# Mutational analysis of a nanobody designed against a PTS system IIA component

The target is a IIA component of the phosphotransferase system (PTS), a bacterial sugar uptake pathway, from Lactobacillales. The site is a largely helical surface, rich in glutamate and lysine, that includes a short loop. The binder is a 125-residue nanobody (VHH), numbered sequentially rather than by an antibody scheme.

Target sequence: MDGLELTAFNIISTVGTAKSKVMESMDYARKGKFKEAEQLINEANESLRAGEKEHFTVITQEAKEKNVELTLLFMHAEDQLMTTVVLRDVANELLEMNKNFYELKNLVEELAGK

Starting nanobody sequence: QVQLQESGGGLVQAGGSLRLSCAASGRGSSLFLVGWFRQAPGKEREFVAAIGWSLGRTKYVDSVKGRFTISRDNSKNTVYLEMNSLKPEDTAVYYCGATYNGVKFRDLLNNAEYWGQGTQVTVSS

The predicted pose of the binder on its target:
Amino acid sequence: MDGLELTAFNIISTVGTAKSKVMESMDYARKGKFKEAEQLINEANESLRAGEKEHFTVITQEAKEKNVELTLLFMHAEDQLMTTVVLRDVANELLEMNKNFYELKNLVEELAGK
Amino acid sequence: QVQLQESGGGLVQAGGSLRLSCAASGRGSSLFLVGWFRQAPGKEREFVAAIGWSLGRTKYVDSVKGRFTISRDNSKNTVYLEMNSLKPEDTAVYYCGATYNGVKFRDLLNNAEYWGQGTQVTVSS
Repeated sequence: MDGLELTAFNIISTVGTAKSKVMESMDYARKGKFKEAEQLINEANESLRAGEKEHFTVITQEAKEKNVELTLLFMHAEDQLMTTVVLRDVANELLEMNKNFYELKNLVEELAGK
Repeated sequence: QVQLQESGGGLVQAGGSLRLSCAASGRGSSLFLVGWFRQAPGKEREFVAAIGWSLGRTKYVDSVKGRFTISRDNSKNTVYLEMNSLKPEDTAVYYCGATYNGVKFRDLLNNAEYWGQGTQVTVSS
């Protein structure tokens, strides 16, 4: 199953790119750079769609031919995809929470004379 | 990109009222701060009022407090400035300015990423 192993590696690579961008976006969000954070999340979404497309190809092959052998590598690729999708969704929620935090922080600083 | 369009300016007698609108078009979600500024002839642009998009916190310059009300309608991506008890010294071109990033109200003038074209408000005595 050289094709399945290559597909698993492509998913892991594509998802790794997305995960890196999601992590960077959360750093920008903490710093109040929300435009940059949103752009990185959008870029991560593009990479995730590429990984999801590779994953769908394997699902379709299994549905048609029943010849896909589950390997530890492919199961790892799947769990990396799923966990990174969740991480992206959490990063979106954290972006909104950071916007609320900055507006509140600015109010607190004003009240304290800063 | 976000584009800002002011409207609602005009000529009004002292003691009158006007309502300005600042409509945001393009990618209109997730603005952080939107503010109104004004510039009289021969003077620098000055802060009038601002509103936070997330929590709706407002801030006003002292000279308009109690007379002007800033509000927002997130469904229309529009910010309003309700101006009551207008005085001749309120005569200016009114601009809206906005930013996506987490800046303080006092820093908005120097950090606004997007500006409208302005709308003239003239208050006769």

In the starting model, CDR1 lies against target F34, E38, K99 and Y102, and both CDR1 and CDR2 meet target E103. CDR3 reaches from target G32 through K35 across to N106 and E109. Every structure and binding outcome described here is computed, not measured. Each variant is built from and compared with the parent, the best design up to that point. Mutated positions always belong to the binder.

## 1. N to L at position 101

On mutating N to L at position 101, in CDR3, predicted binding suffers severely. The parent's N101 rests against target K33 and hydrogen-bonds to the backbone of target F34 and K35. The variant has no reliable pose. Leucine is similar in size but nonpolar, so the likely cost is the loss of those hydrogen bonds.

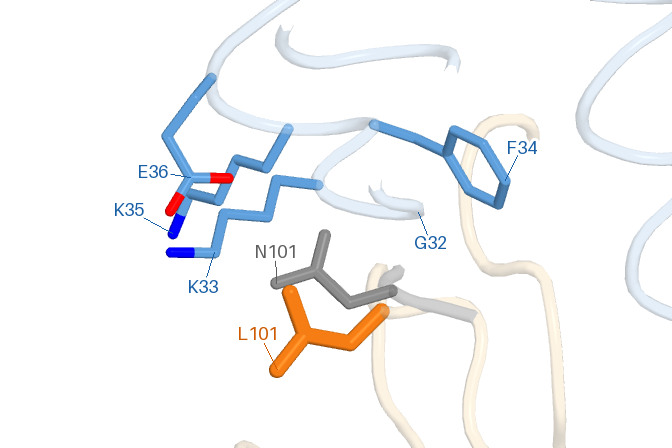
N to L at position 101, overlaid on the parent's pose near target G32 through E36, with the old side chain gray, the new one orange and target residues blue. Throughout, dashed lines are the polar contacts of just the one model drawn; the text counts only contacts that most of the models share.

## 2. G to R at position 52

The variant with G to R at position 52, in CDR2, is predicted to bind less strongly. The glycine only grazes target E103. Arginine could in principle pair with that acid, but the complex cannot be modelled with confidence, and the cause remains open.

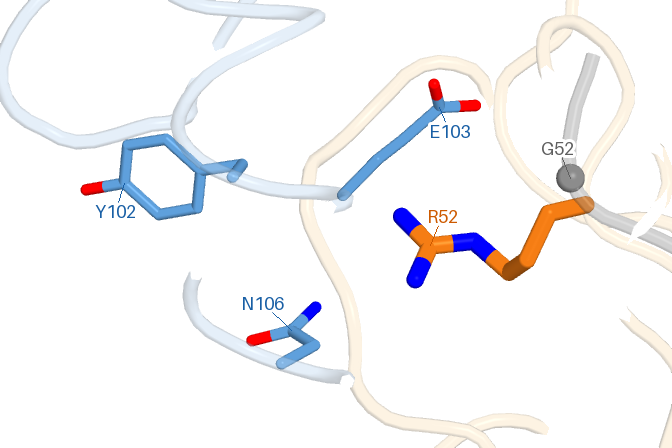
G to R at position 52, with target Y102, E103 and N106.

## 3. L to D at position 55

Mutating L to D at position 55, in CDR2, produces equivalent predicted binding. Leucine lies against target E103 and L104 and makes a backbone hydrogen bond to E103. Aspartate keeps only the packing with E103, bringing like charges together. Binder S54 also loses its hydrogen bonds, and binder F32 its contact with target K99. New contacts with target E109, a salt bridge from binder R106 and packing from K104, may compensate.

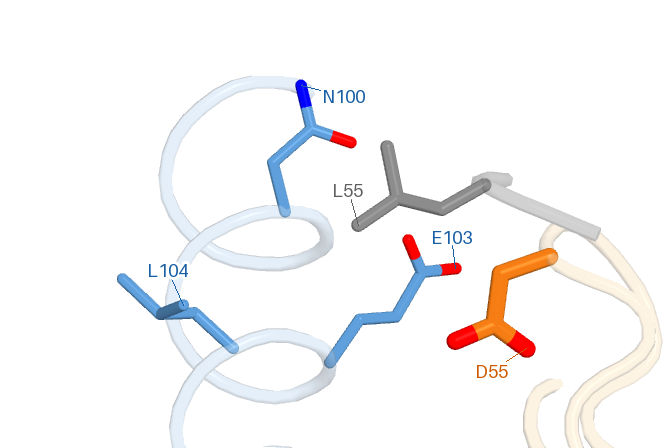
L to D at position 55, with target N100, E103 and L104.

## 4. F to T at position 32

With F to T at position 32, in CDR1, the variant underperforms the parent in predicted binding. The phenylalanine ring nestles among target F34, K99, Y102 and E103. Threonine yields no dependable pose, plausibly because its small, polar side chain cannot cover this partly aromatic patch.

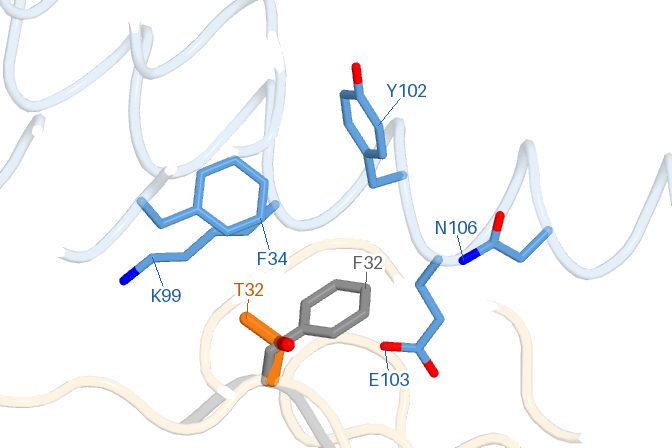
F to T at position 32, with target F34, K99, Y102 and E103.

## 5. F to I at position 32

Predicted binding also suffers with F to I at position 32. Again the binder cannot be placed confidently. Isoleucine is hydrophobic, so the patch around target F34 and Y102 appears to need more than a nonpolar group, perhaps the reach and flat face of a ring.

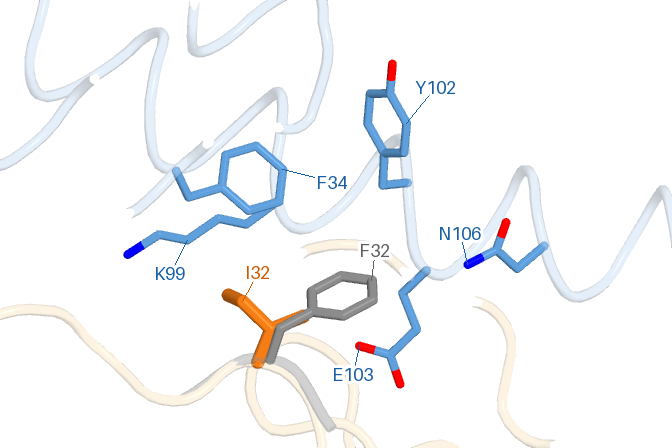
F to I at position 32, with target F34, K99, Y102 and E103.

## 6. L to R at position 55

The variant with L to R at position 55 is expected to bind as strongly as the parent. Arginine retains the backbone hydrogen bond and packing with target E103, but forms no salt bridge and gives up target L104. Binder K104 gains contact with target E109. Since either charge is tolerated, this side chain seems to matter little.

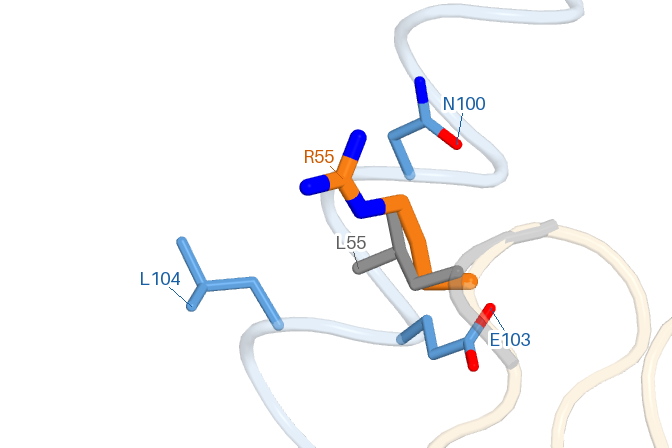
L to R at position 55, with target N100, E103 and L104.

## 7. K to G at position 104 and F to L at position 105

Together, K to G at position 104 and F to L at position 105, both in CDR3, produce equivalent computed binding. The salt bridge from binder K104 to target E109 disappears, and glycine merely brushes target N106. Binder F105 has no persistent contact, and leucine comes only marginally against target N106 and E110. The salt bridge appears dispensable, although the mutations could offset each other.

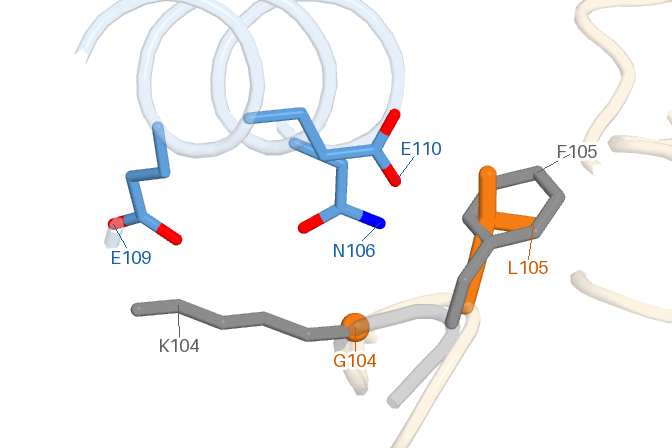
K to G at position 104 and F to L at position 105, with target N106, E109 and E110.

## 8. N to D at position 101

The variant with N to D at position 101 outperforms the parent in predicted binding. Aspartate keeps the packing against target K33 and the hydrogen bonds to the backbone of F34 and K35, so the contacts alone do not explain the gain. A carboxylate may accept backbone hydrogen bonds more strongly than an amide and suit the flanking lysines, whereas leucine offers neither benefit. This variant becomes the parent.

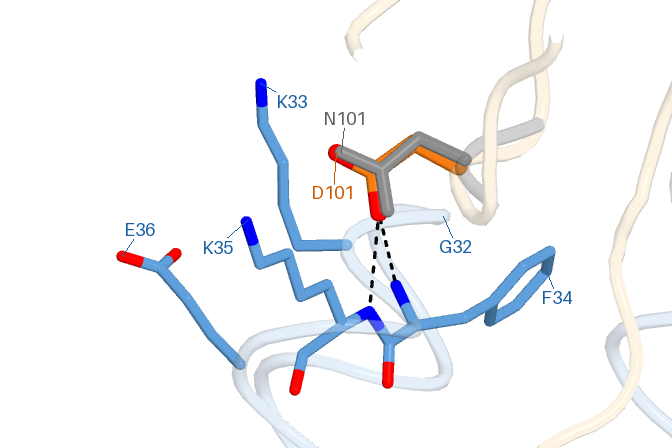
N to D at position 101, with target G32 through E36.

## 9. G to V at position 56

For G to V at position 56, in CDR2, modelled binding suffers. The glycine backbone hydrogen-bonds to target E103, whereas valine makes no lasting contact, and binder R57 loses its own backbone bond to E103. Binder W53 and S54 gain hydrogen bonds to E103, and W53 meets target K99, evidently without making up the loss. Branched valine may disfavor the turn that glycine permits.

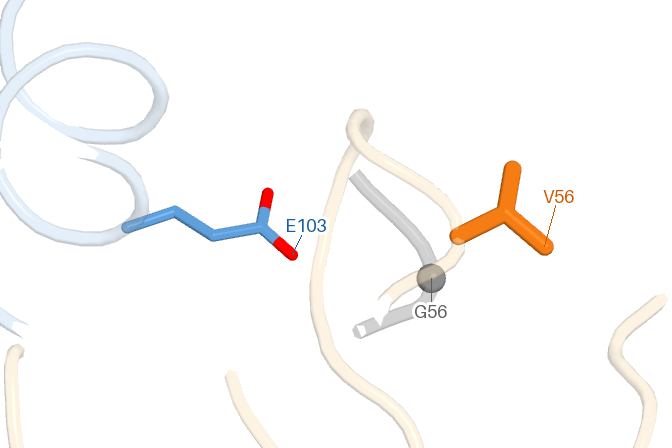
G to V at position 56, with target E103.

## 10. G to E at position 52

The variant with G to E at position 52 is predicted to bind far less strongly. The slight contact between glycine and target E103 gives way to a complex with no reliable pose. Placing one acid beside another could be costly in this parent, but no dependable structure supports that explanation.

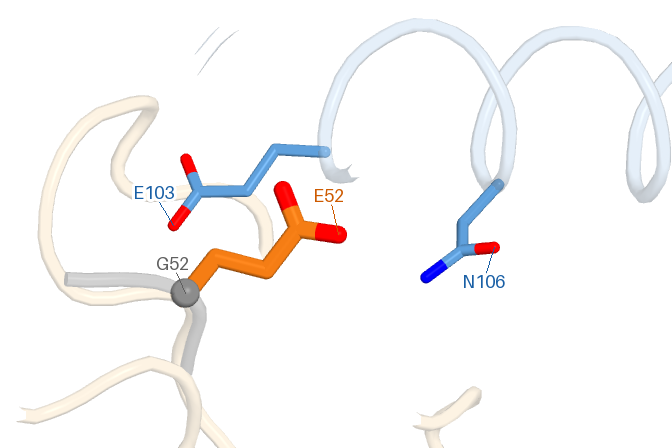
G to E at position 52, with target E103 and N106.

## 11. G to R at position 102 and R to Y at position 106

Combining G to R at position 102 with R to Y at position 106, both in CDR3, produces much looser predicted binding. In the parent, binder G102 hydrogen-bonds backbone to backbone with target G32, and binder R106 bonds to the backbone of target K114. The variant cannot be positioned with confidence. Arginine may crowd the close approach that glycine allows, but neither mutation can be blamed individually.

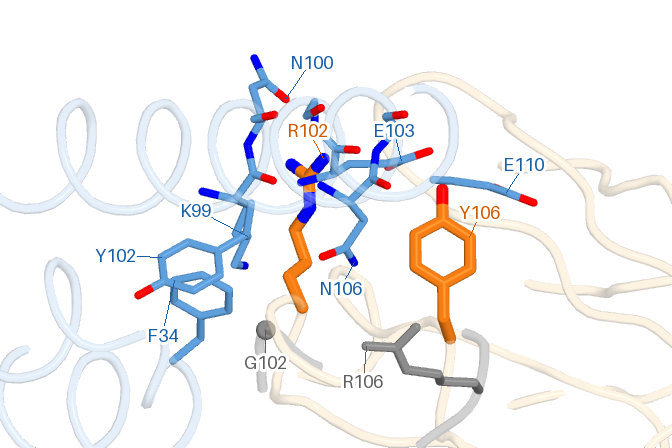
G to R at position 102 and R to Y at position 106, overlaid on the parent's pose, with target residues including F34, Y102, N106 and E110.

## 12. F to P at position 32

With F to P at position 32, the variant falls far below the parent in predicted binding. No trustworthy pose remains. Proline removes the ring that lies against target F34 and Y102, and may also distort the CDR1 backbone.

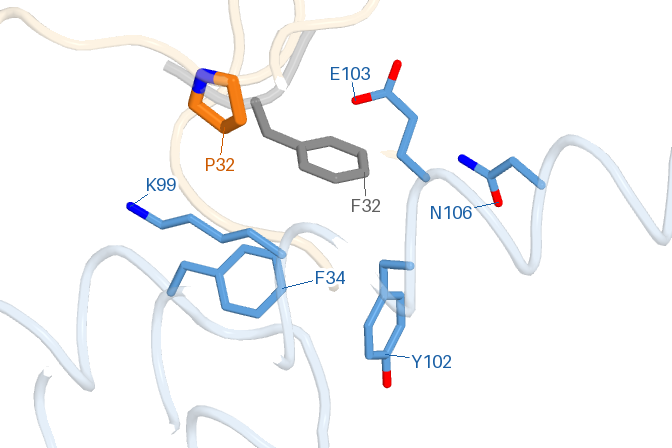
F to P at position 32, overlaid on the parent's pose, with target F34, K99, Y102 and E103.

## 13. F to V at position 32

On mutating F to V at position 32, computed binding suffers sharply. The pose is again uncertain. Valine lacks proline's backbone constraint yet fares similarly, which points to the missing aromatic side chain as the problem shared by all the replacements here.

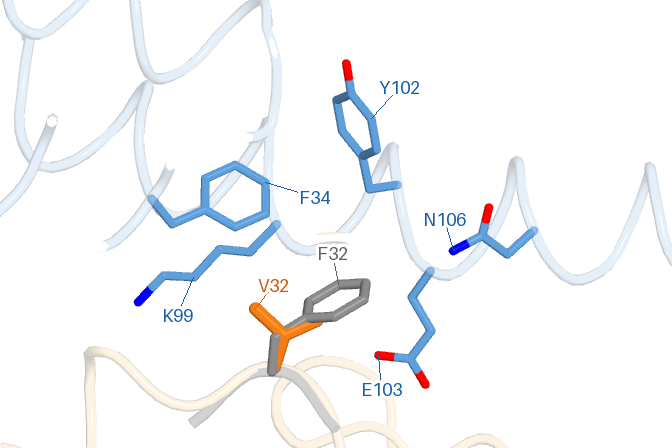
F to V at position 32, with target F34, K99, Y102 and E103.

## 14. Y to E at position 100

The variant with Y to E at position 100, in CDR3, is predicted to bind more strongly. Glutamate lies against target K35, as tyrosine does, though it brings a like charge near target E38. Binder E113 also gains a salt bridge to K35. More acidic surroundings for this lysine plausibly outweigh the repulsion. This variant, which retains D101, becomes the parent.

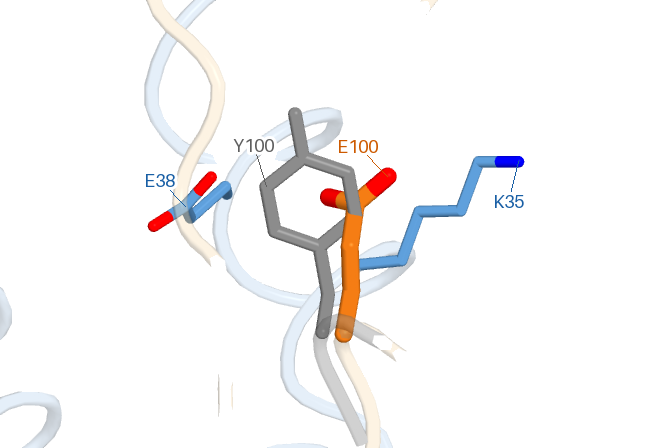
Y to E at position 100, with target K35 and E38.

## 15. G to S at position 52 and D to S at position 101

Pairing G to S at position 52 with D to S at position 101 produces looser predicted binding. Binder S52 packs against and hydrogen-bonds to target E103, but binder G56 and R57 lose their backbone bonds to it. Binder S101 only skims target G32, giving up aspartate's hold on target K33, F34 and K35. Binder R57 replaces K59 at target E110, and CDR3 gains contacts with target N106. Serine may be too short at position 101, though the two effects cannot be separated.

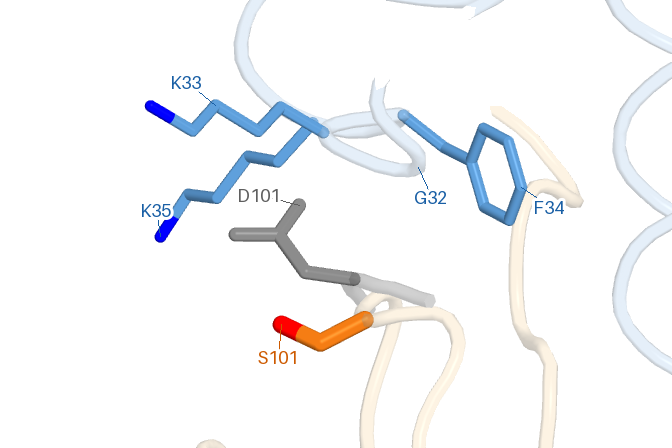
D to S at position 101, with target G32 through K35.

## 16. S to W at position 30

The variant with S to W at position 30, in CDR1, underperforms the parent in modelled binding. In this parent, serine hydrogen-bonds to target E38. Tryptophan makes only glancing contact with target E38, E96 and K99, and binder K104 loses contact with target E109. The large ring seems to find little to bury among these charged residues.

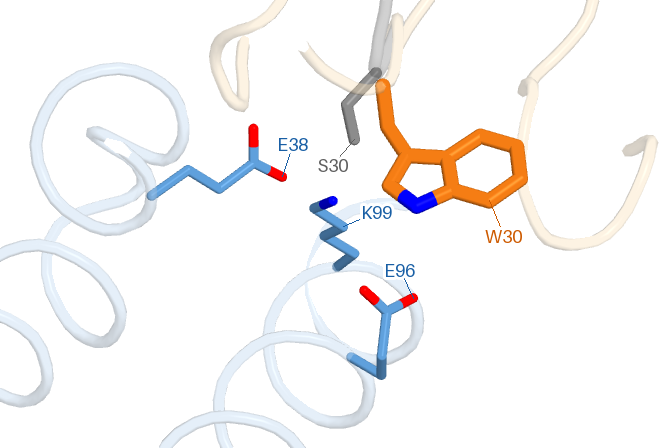
S to W at position 30, with target E38, E96 and K99.

## 17. G to E at position 52

With G to E at position 52, now in the parent carrying E100, predicted binding is essentially unaffected. Glutamate presses against target E103 despite their like charges, and binder G56 and R57 lose their bonds to that residue. In possible compensation, binder R57 forms a salt bridge with target E110 and binder K104 meets target N106. The contrast with variant 10 suggests that tolerance here depends on the rest of the interface.

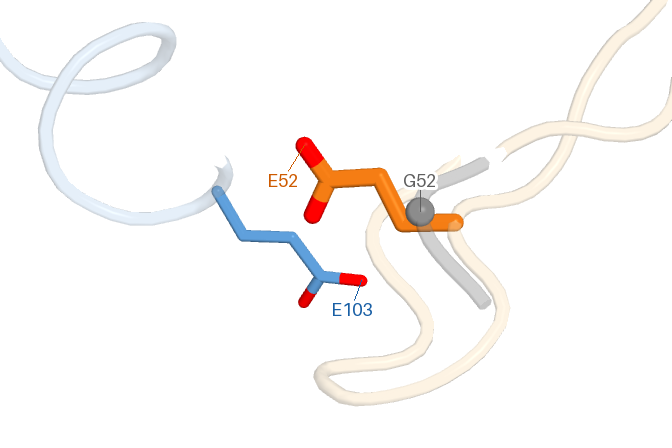
G to E at position 52, with target E103.

## 18. S to R at position 54 and R to V at position 57

The variant with S to R at position 54 and R to V at position 57, both in CDR2, is expected to bind more strongly. Binder R54 keeps serine's hydrogen bond to target N100 and backbone bond to E103, and adds a salt bridge to target E96. It also lies along target K99 despite their like charges, while binder F32 loses that contact. Binder V57 preserves the backbone bond and packing with target E103 and adds hydrophobic contact with L107. Either mutation could drive the gain, and both are carried forward.

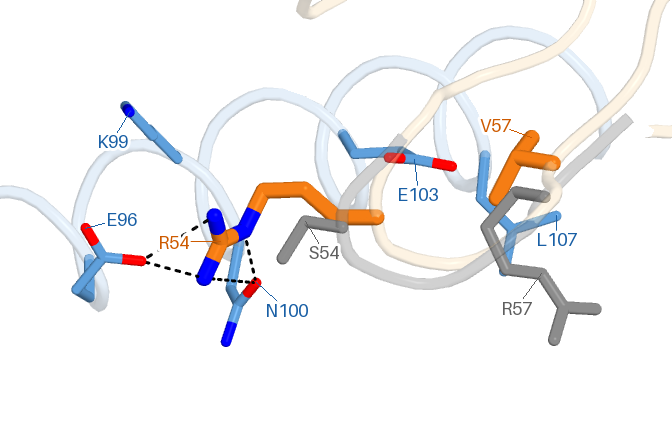
S to R at position 54 and R to V at position 57, with target E96, K99, N100, E103 and L107.

## 19. K to S at position 104

Mutating K to S at position 104 produces equivalent predicted binding. Lysine rests against target E109, whereas serine hardly reaches target N106 or E109. As in variant 7, this lysine appears to contribute little. The parent is retained.

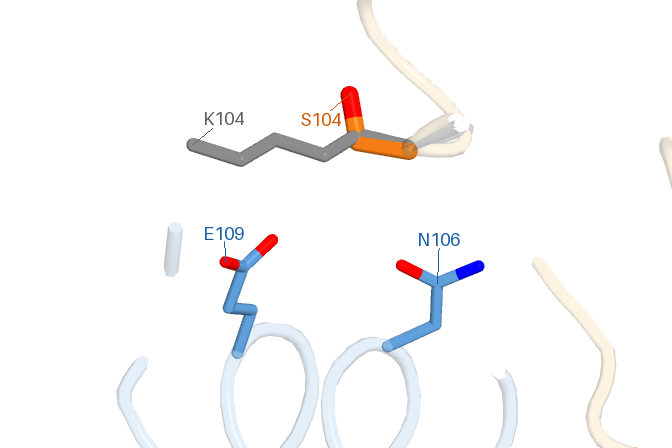
K to S at position 104, with target N106 and E109.

## The best design and what the target favors

Variant 18 is the best design overall, carrying S to R at position 54, R to V at position 57, Y to E at position 100 and N to D at position 101. Its interface is modelled with confidence, and it is predicted to bind far better than the starting nanobody.

Final nanobody sequence: QVQLQESGGGLVQAGGSLRLSCAASGRGSSLFLVGWFRQAPGKEREFVAAIGWRLGVTKYVDSVKGRFTISRDNSKNTVYLEMNSLKPEDTAVYYCGATEDGVKFRDLLNNAEYWGQGTQVTVSS

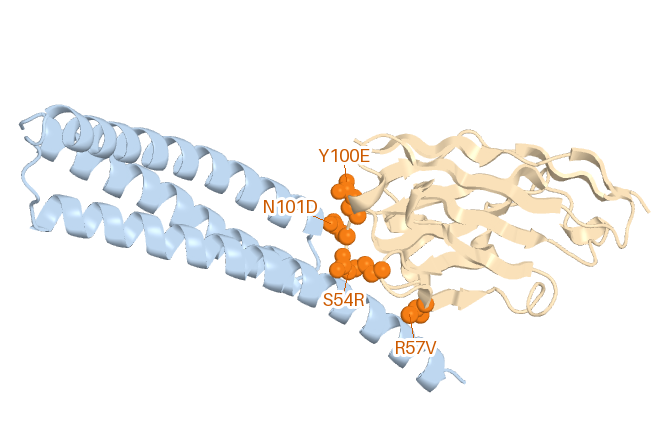
The final complex, with the target pale blue, the binder pale orange and side chains that differ from the start as orange spheres.

The predictions favor phenylalanine at binder position 32, against target F34, Y102 and E103. They also favor acids at binder positions 100 and 101, beside target K33 and K35, with aspartate at 101 bonding to the target backbone. In CDR2, the backbone of positions 54 through 57 holds target E103, and glycine is preferred to valine at 56. Arginine at 54 and valine at 57 are favored as a pair, reaching target E96 and L107 respectively.

Binder positions 55 and 104 tolerate varied side chains. Glycine remains the safest choice at 52, where no replacement yields a predicted gain, and keeping binder G102 and R106 is prudent because they are only tested together. The predictions argue against smaller nonaromatic residues at binder position 32, leucine at 101 and tryptophan at 30.